Researcher: The target is a helix-turn-helix domain protein from Caldicellulosiruptor.

Target sequence: MNILEKLRRERNLSISKVSIKTGLNYNILWQVEKGYRKAYPRMMKALSEFYGVAVNEIFEDDGTPKVVNR

Starting minibinder: SREFRRLVRRYVAFFERQAARGRPVDLDALTELLESTPKDAETQVRVYEAALRELRRRGNRRGARMLSRELAKARVAYRDQRAEVRREGRAAQ

Structure prediction before any mutation:
């Protein structure tokens, strides 16, 4: 599980709802959260602002969502 | 449709430019292009398929190889997304 999935599930949101609320492309958001693609800078900022969590707490420097597995 | 053909032309042009550079695809630039275009995985696949056919018709082998690799990833993502939607649909009943 990565932190994007964790943050989203904690708020009881679907990826579709996050897409609508942020204006981010649903398909790309889905691909980033599922690990098919890294995020680009504007997406990282939008998600940071949406969730209220610092960019560096959500993403590695290259735009890969951080793993929250223990 | 006219919008579909416009999208296909944008992707053909993008991959022609990438091929001309002789470098691997700029994934950040590709992702930004995707952000501004189709919002669903099926349409992404269809646009990629049409763009691949056009690159092949033009004889742009390098551009076609680059796009073919991205198309393979898009197809896997579409398959997995469909499977997830089916599971969520059953759970919501």
């Amino acid at each position: 599980m990565n932190i994007l999935e964790k943050l989203r599930r904690e708020r009881n949101l679907s990826i579709s709802k996050v897409s609508i609320k942020t204006g981010l492309n649903y398909n790309i958001l889905w691909q980033v959260e599922k690990g098919y693609r890294k995020a680009y800078p504007r997406m990282m900022k939008a998600l940071s602002e949406f969730y209220g969590v610092a960019v560096n707490e959500i993403f590695e420097d290259d735009g890969t969502p951080k793993v929250v597995n223990r | 449709s006219r919008e579909f053909r416009r999208l296909v032309r944008r992707y053909v042009a993008f991959f022609e430019r990438q091929a001309a550079r002789g470098r691997p695809v700029d994934l950040d630039a590709l992702t930004e292009l995707l952000e501004s275009t189709p919002k669903d995985a099926e349409t992404q696949v269809r646009v990629y398929e049409a763009a691949l056919r056009e690159l092949r018709r033009r004889g742009n082998r390098r551009g076609a190889r680059m796009l073919s690799r991205e198309l393979a990833k898009a197809r896997v993502a579409y398959r997995d997304q469909r499977a997830e939607v089916r599971r969520e649909g059953r759970a919501a009943q």

Modeller: All structures and binding changes here are computed, and none has been confirmed by measurement.

Researcher: What does changing the binder's alanine 41 to leucine, in helix 3, do?

Modeller: The variant comes out behind in the prediction. Ala41 only grazes target Asn27, and with leucine no reliable binding arrangement emerges. The larger side chain may not fit.

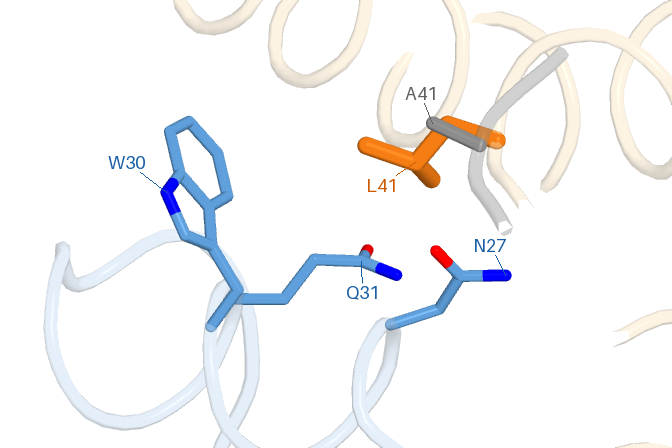
Alanine 41 to leucine near target Asn27, Trp30 and Gln31, with the old side chain gray, the new one orange and target residues blue. In every panel, a dashed line is a polar contact in that particular model; the discussion ignores those that don't recur across predictions.

Researcher: And aspartate 80 to leucine, in helix 4?

Modeller: That is predicted to be neutral, so it is not kept. Asp80 hydrogen-bonds to target Tyr36 and rests against it, while leucine lies against target Trp30 in a shifted pose. The salt bridge to target Arg42 passes from binder Glu32 to Glu35. Gains and losses appear to cancel.

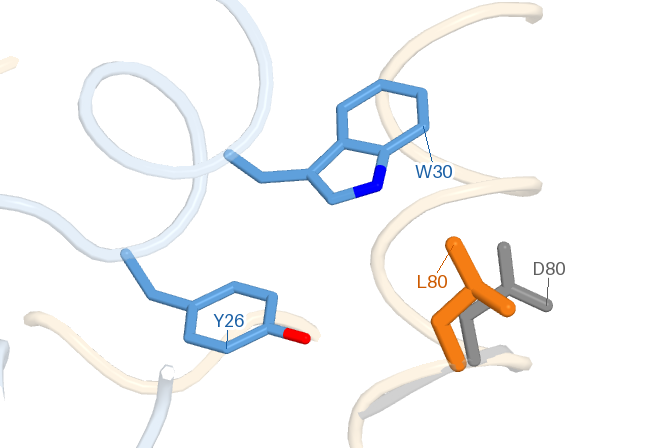
Aspartate 80 to leucine near target Tyr26 and Trp30, with the old binder overlaid on the new pose.

Researcher: What about alanine 77 to leucine, on the same helix?

Modeller: The calculation disfavors it. Ala77 nestles against target Gln31 and Tyr36, and the leucine variant finds no dependable pose. There is probably room for little more than a methyl group.

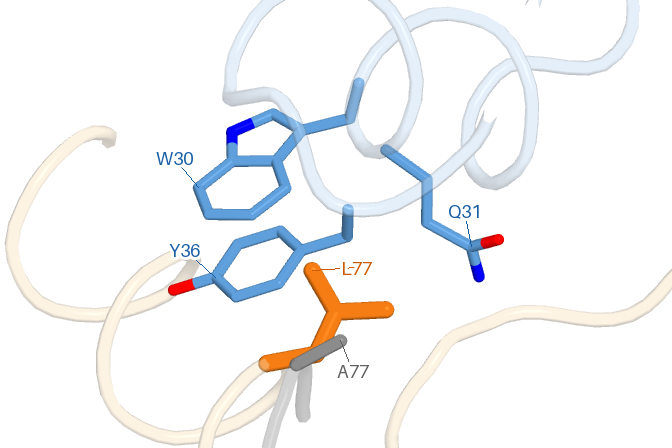
Alanine 77 to leucine near target Trp30, Gln31 and Tyr36.

Researcher: How does proline 38 to phenylalanine fare, in the loop after helix 2?

Modeller: It is predicted to be harmless but no help, and the starting sequence remains the working design. Pro38 hardly reaches target Asn25. Phe38 hydrogen-bonds to it through the backbone, but binder Thr37 loses its equivalent bond, and the ring adds no packing.

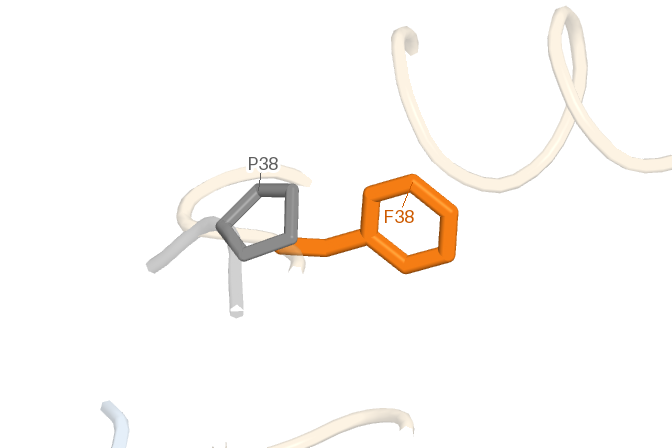
Proline 38 to phenylalanine, with no target residue close enough to draw.

Researcher: What happens with glutamate 70 to alanine, in helix 4?

Modeller: The predicted effect is positive, and this becomes the working design. Glu70 only brushes target Arg37, and alanine has no lasting target contact. The binder repositions: its Lys39 hydrogen-bonds to the backbone of target Gly23 and its Ala41 meets target Tyr26, while its Glu32 loses the bridge to target Arg42. Any benefit seems indirect.

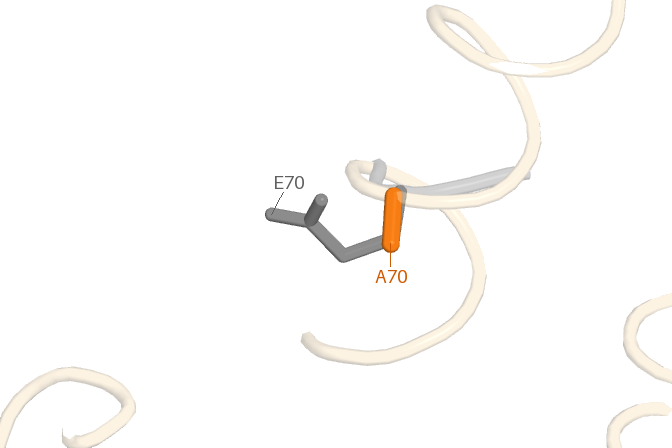
Glutamate 70 to alanine, with the old binder overlaid on the new pose and no target residue within drawing range.

Researcher: And leucine 27 to glutamate, in helix 2?

Modeller: That is predicted to be deleterious. Leu27 hydrogen-bonds to target Arg37 through its backbone, whereas glutamate scarcely touches the arginine despite the opposite charge. The pose shifts, gaining packing on target Tyr40 but losing bonds to target Asn25 and Gly23. A nearby charge seems of little use unless it can pair up.

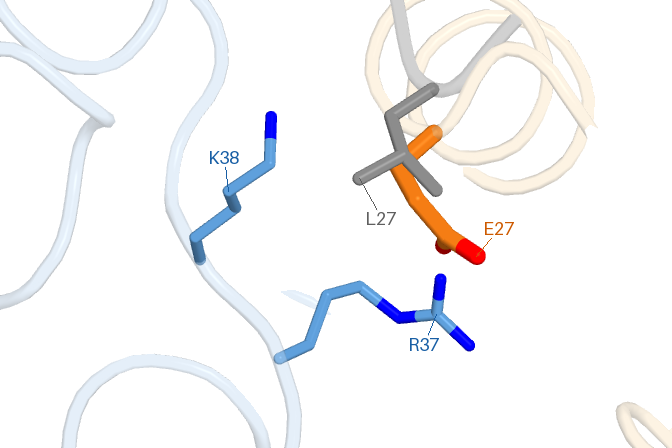
Leucine 27 to glutamate near target Arg37 and Lys38, with the old binder overlaid on the new pose.

Researcher: What of glutamine 81 to phenylalanine, in helix 4?

Modeller: It comes out far behind in the prediction. In the working design, Gln81 hydrogen-bonds to target Ser16, lies against target Tyr26 and bonds to that tyrosine through its backbone. Phenylalanine yields no trustworthy pose, perhaps because its ring is bulky and cannot replace the amide's hydrogen bonding.

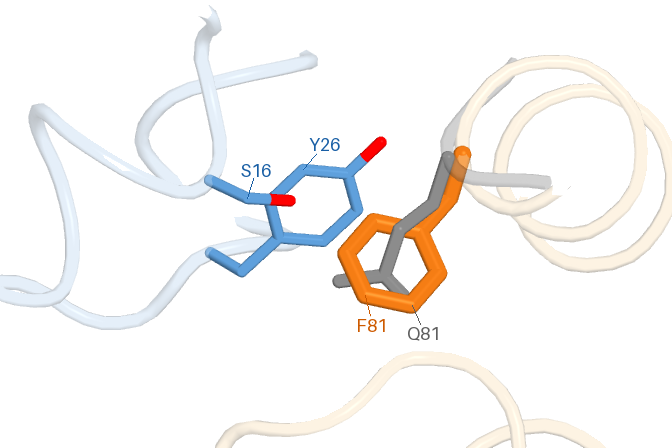
Glutamine 81 to phenylalanine near target Ser16 and Tyr26, with the variant overlaid on the earlier pose.

Researcher: And glutamine 81 to glutamate?

Modeller: The predicted effect is negative. Glutamate keeps the Ser16 bond and Tyr26 packing but loses the backbone bond. Binder Glu84 and Glu88 also lose hydrogen bonds to target Ser16 and Ser14, respectively. Another acid may unsettle this acidic stretch, so both variants point toward a neutral, polar side chain.

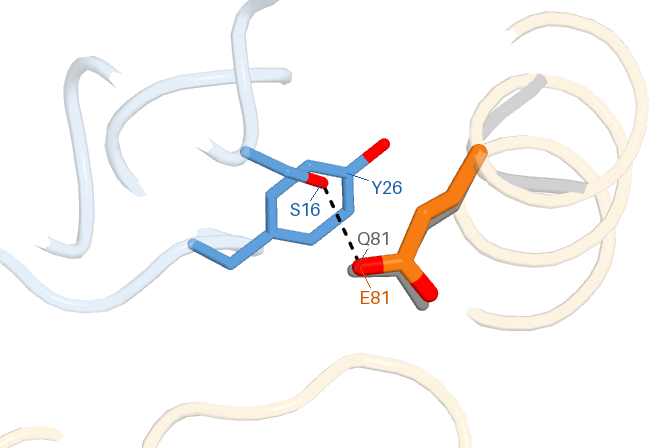
Glutamine 81 to glutamate near target Ser16 and Tyr26.

Researcher: What does leucine 34 to aspartate do, in helix 2?

Modeller: The calculation strongly favors it, and it joins Ala70 in the working design. Leu34 sits against target Ile28 and makes a backbone hydrogen bond to target Asn25. Aspartate gives up that bond, keeps the Ile28 contact and forms a salt bridge with target Arg37. The pose shifts, bringing binder Thr31 against Arg37 and binder Asp28 and Glu32 against target Tyr40. The new charge pair plausibly anchors helix 2 there.

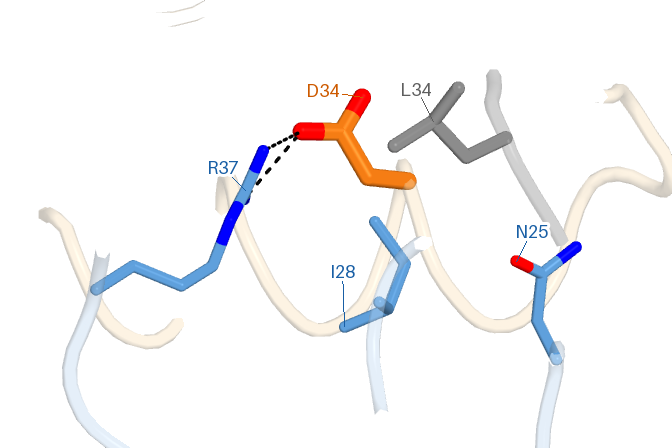
Leucine 34 to aspartate near target Asn25, Ile28 and Arg37.

Researcher: How about glutamate 32 to phenylalanine, on that helix?

Modeller: It is predicted to be very harmful. Glu32 now lies against target Tyr40 and Arg42 and forms a salt bridge with the arginine. Phenylalanine holds no persistent target contact, so the loss of both charge pairing and packing is the likely cause.

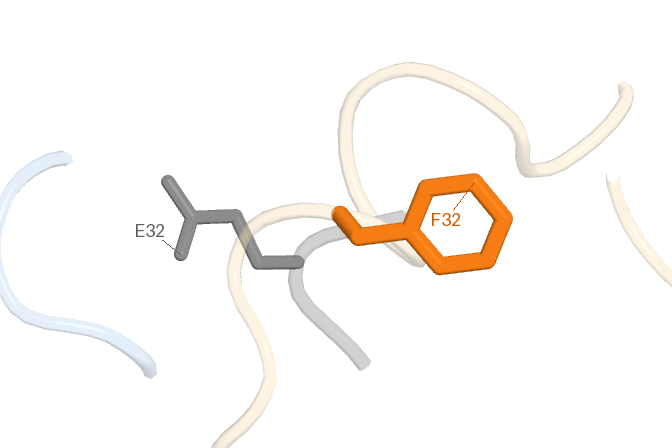
Glutamate 32 to phenylalanine, with the old binder overlaid on the new pose and no target residue near enough to show.

Researcher: And leucine 30 to aspartate, also in helix 2?

Modeller: This variant comes out well behind in the prediction. Leu30 only skims target Arg37, and aspartate makes no stable contact. The binder shifts, and its Thr31 loses both hydrogen bond and packing with Arg37. Leucine may support the binder's own fold, a job poorly suited to a charged group.

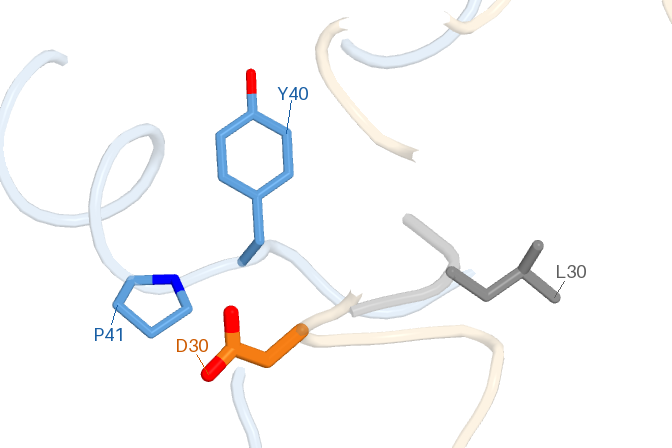
Leucine 30 to aspartate near target Tyr40 and Pro41, with the old binder overlaid on the new pose.

Researcher: What about glutamate 32 to aspartate?

Modeller: The calculation heavily disfavors it. The salt bridge with target Arg42 survives, but the packing on Arg42 and target Tyr40 goes. Binder Asp28 also leaves Tyr40, and binder Thr31 leaves target Arg37. Taken with the phenylalanine variant, this suggests the position needs an acid with glutamate's reach.

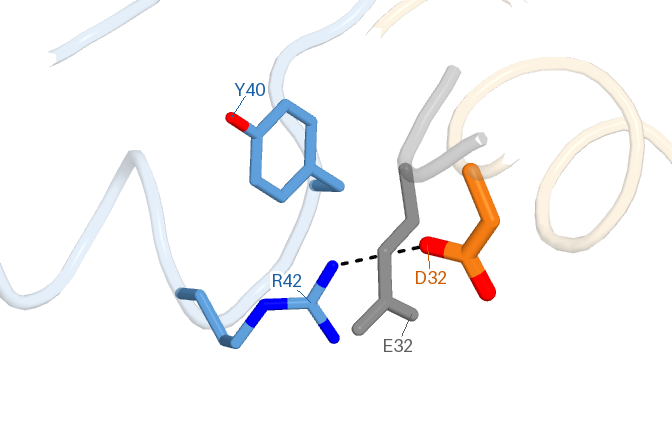
Glutamate 32 to aspartate near target Tyr40 and Arg42.

Researcher: How does tyrosine 48 to arginine do, in helix 3?

Modeller: Its predicted effect is strongly negative. Tyr48 has only a glancing contact with target Arg37, and the edit puts a second positive charge close to it. Repulsion is a likely cause. Binder Glu35 also loses its packing on target Ile28.

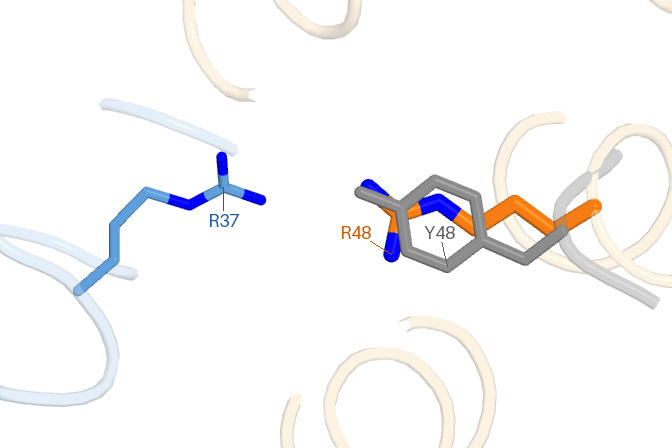
Tyrosine 48 to arginine near target Arg37.

Researcher: And leucine 30 to arginine?

Modeller: It is predicted to be highly deleterious. Where leucine just grazes target Arg37, arginine hydrogen-bonds to the backbone of target Asp61 in a shifted pose. Binder Thr31 again loses Arg37, and binder Asp28 loses target Tyr40. Either charge displaces the binder, which fits a structural role for the nonpolar leucine.

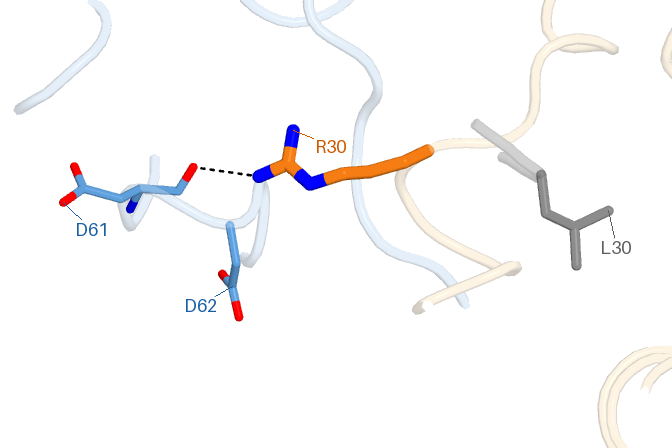
Leucine 30 to arginine near target Asp61 and Asp62, with the old binder overlaid on the new pose.

Researcher: What does glutamate 84 to proline do, in helix 4?

Modeller: It comes out level in the prediction, so Glu84 stays. Glutamate hydrogen-bonds to target Trp30 and forms a salt bridge with target Lys34. Proline keeps neither and tends to disrupt helices. The contacts don't explain the tolerance, though these bonds may simply contribute little.

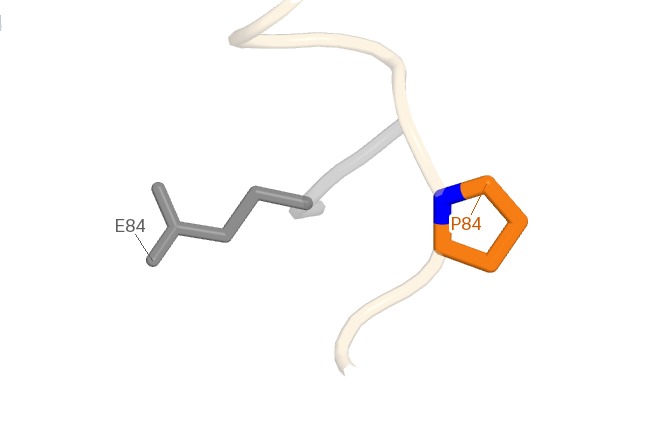
Glutamate 84 to proline, with the old binder overlaid on the new pose and no target residue close enough to draw.

Researcher: And glutamate 35 to aspartate, in helix 2?

Modeller: That is predicted to be beneficial and enters the working design. Both acids sit against target Leu24, Ile28 and Tyr40, and hydrogen-bond to Tyr40 and the backbone of target Asn25. Only the packing on Asn25 disappears. The contacts show no clear gain, but the shorter side chain may make the same bonds with less flexibility to give up.

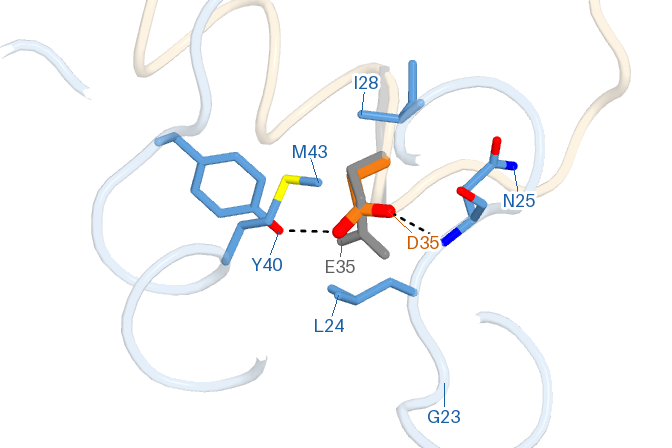
Glutamate 35 to aspartate among target Gly23, Leu24, Asn25, Ile28, Tyr40 and Met43.

Researcher: What about aspartate 34 to glutamate?

Modeller: The variant falls far behind in the prediction. Glutamate retains the contact with target Ile28 and the bridge to target Arg37, while binder Lys39 loses its backbone hydrogen bond to target Asn25. That hardly explains so large an effect, though the extra methylene may strain the fit.

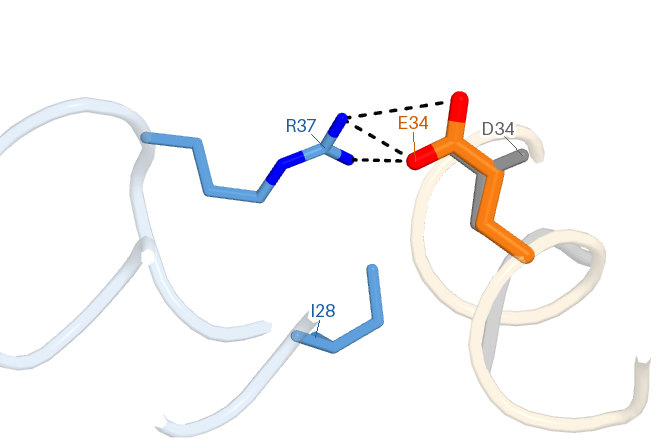
Aspartate 34 to glutamate near target Ile28 and Arg37.

Researcher: And aspartate 35 to alanine?

Modeller: The calculation strongly disfavors it. Alanine still touches target Ile28 and Tyr40, but loses the contact with target Leu24 and the hydrogen bonds to Tyr40 and the target's Asn25 backbone. Binder Lys39 also lets go of Asn25. The carboxylate shared by aspartate and glutamate seems to matter here.

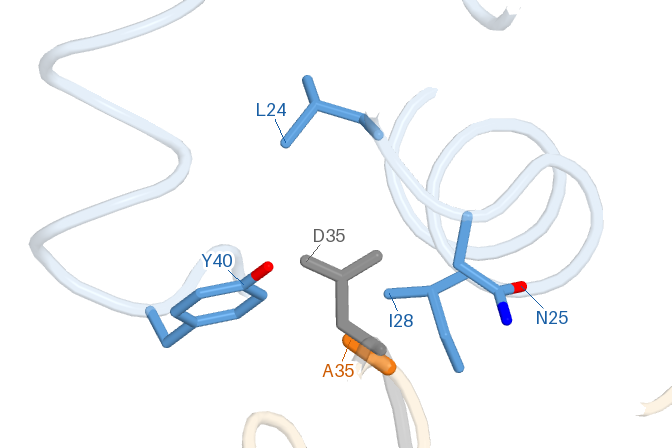
Aspartate 35 to alanine near target Leu24, Asn25, Ile28 and Tyr40.

Researcher: Which design is best overall?

Modeller: The one carrying glutamate 70 to alanine, leucine 34 to aspartate and glutamate 35 to aspartate. It comes out far ahead of the start in the prediction, with a confidently modelled interface.

Final sequence: SREFRRLVRRYVAFFERQAARGRPVDLDALTELDDSTPKDAETQVRVYEAALRELRRRGNRRGARMLSRALAKARVAYRDQRAEVRREGRAAQ

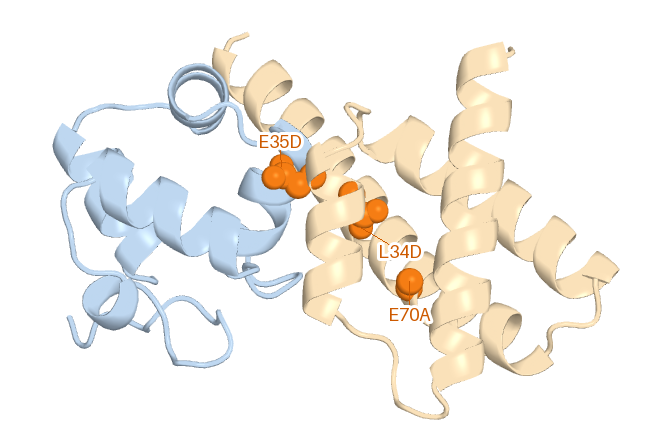
The final complex, with the target pale blue, the binder pale orange and side chains that differ from the start as orange spheres.

Researcher: What does this target want from a binder?

Modeller: The predictions favor an acidic helix 2 with closely matched side-chain lengths. Position 32 suits glutamate, reaching target Tyr40 and Arg42. Position 34 suits aspartate, resting on target Ile28 and pairing with target Arg37. Position 35 also suits aspartate, hydrogen-bonding to Tyr40 and the target's Asn25 backbone. Binder Asp28 and Thr31 add packing on Tyr40, with Thr31 also bonding to Arg37, and the backbone of binder Lys39 holds Asn25.

Around target Asn27, Trp30, Gln31 and Tyr36, the predictions favor small residues at binder positions 41 and 77 and a neutral amide at 81, although those were probed in earlier designs. Binder positions 38, 80 and 84 each tolerate the replacement tried, and alanine is preferred to glutamate at 70. The calculations argue against replacing the leucines at 27 or 30 with the charged residues tried, placing a positive charge at 48 beside target Arg37, and treating aspartate and glutamate as interchangeable.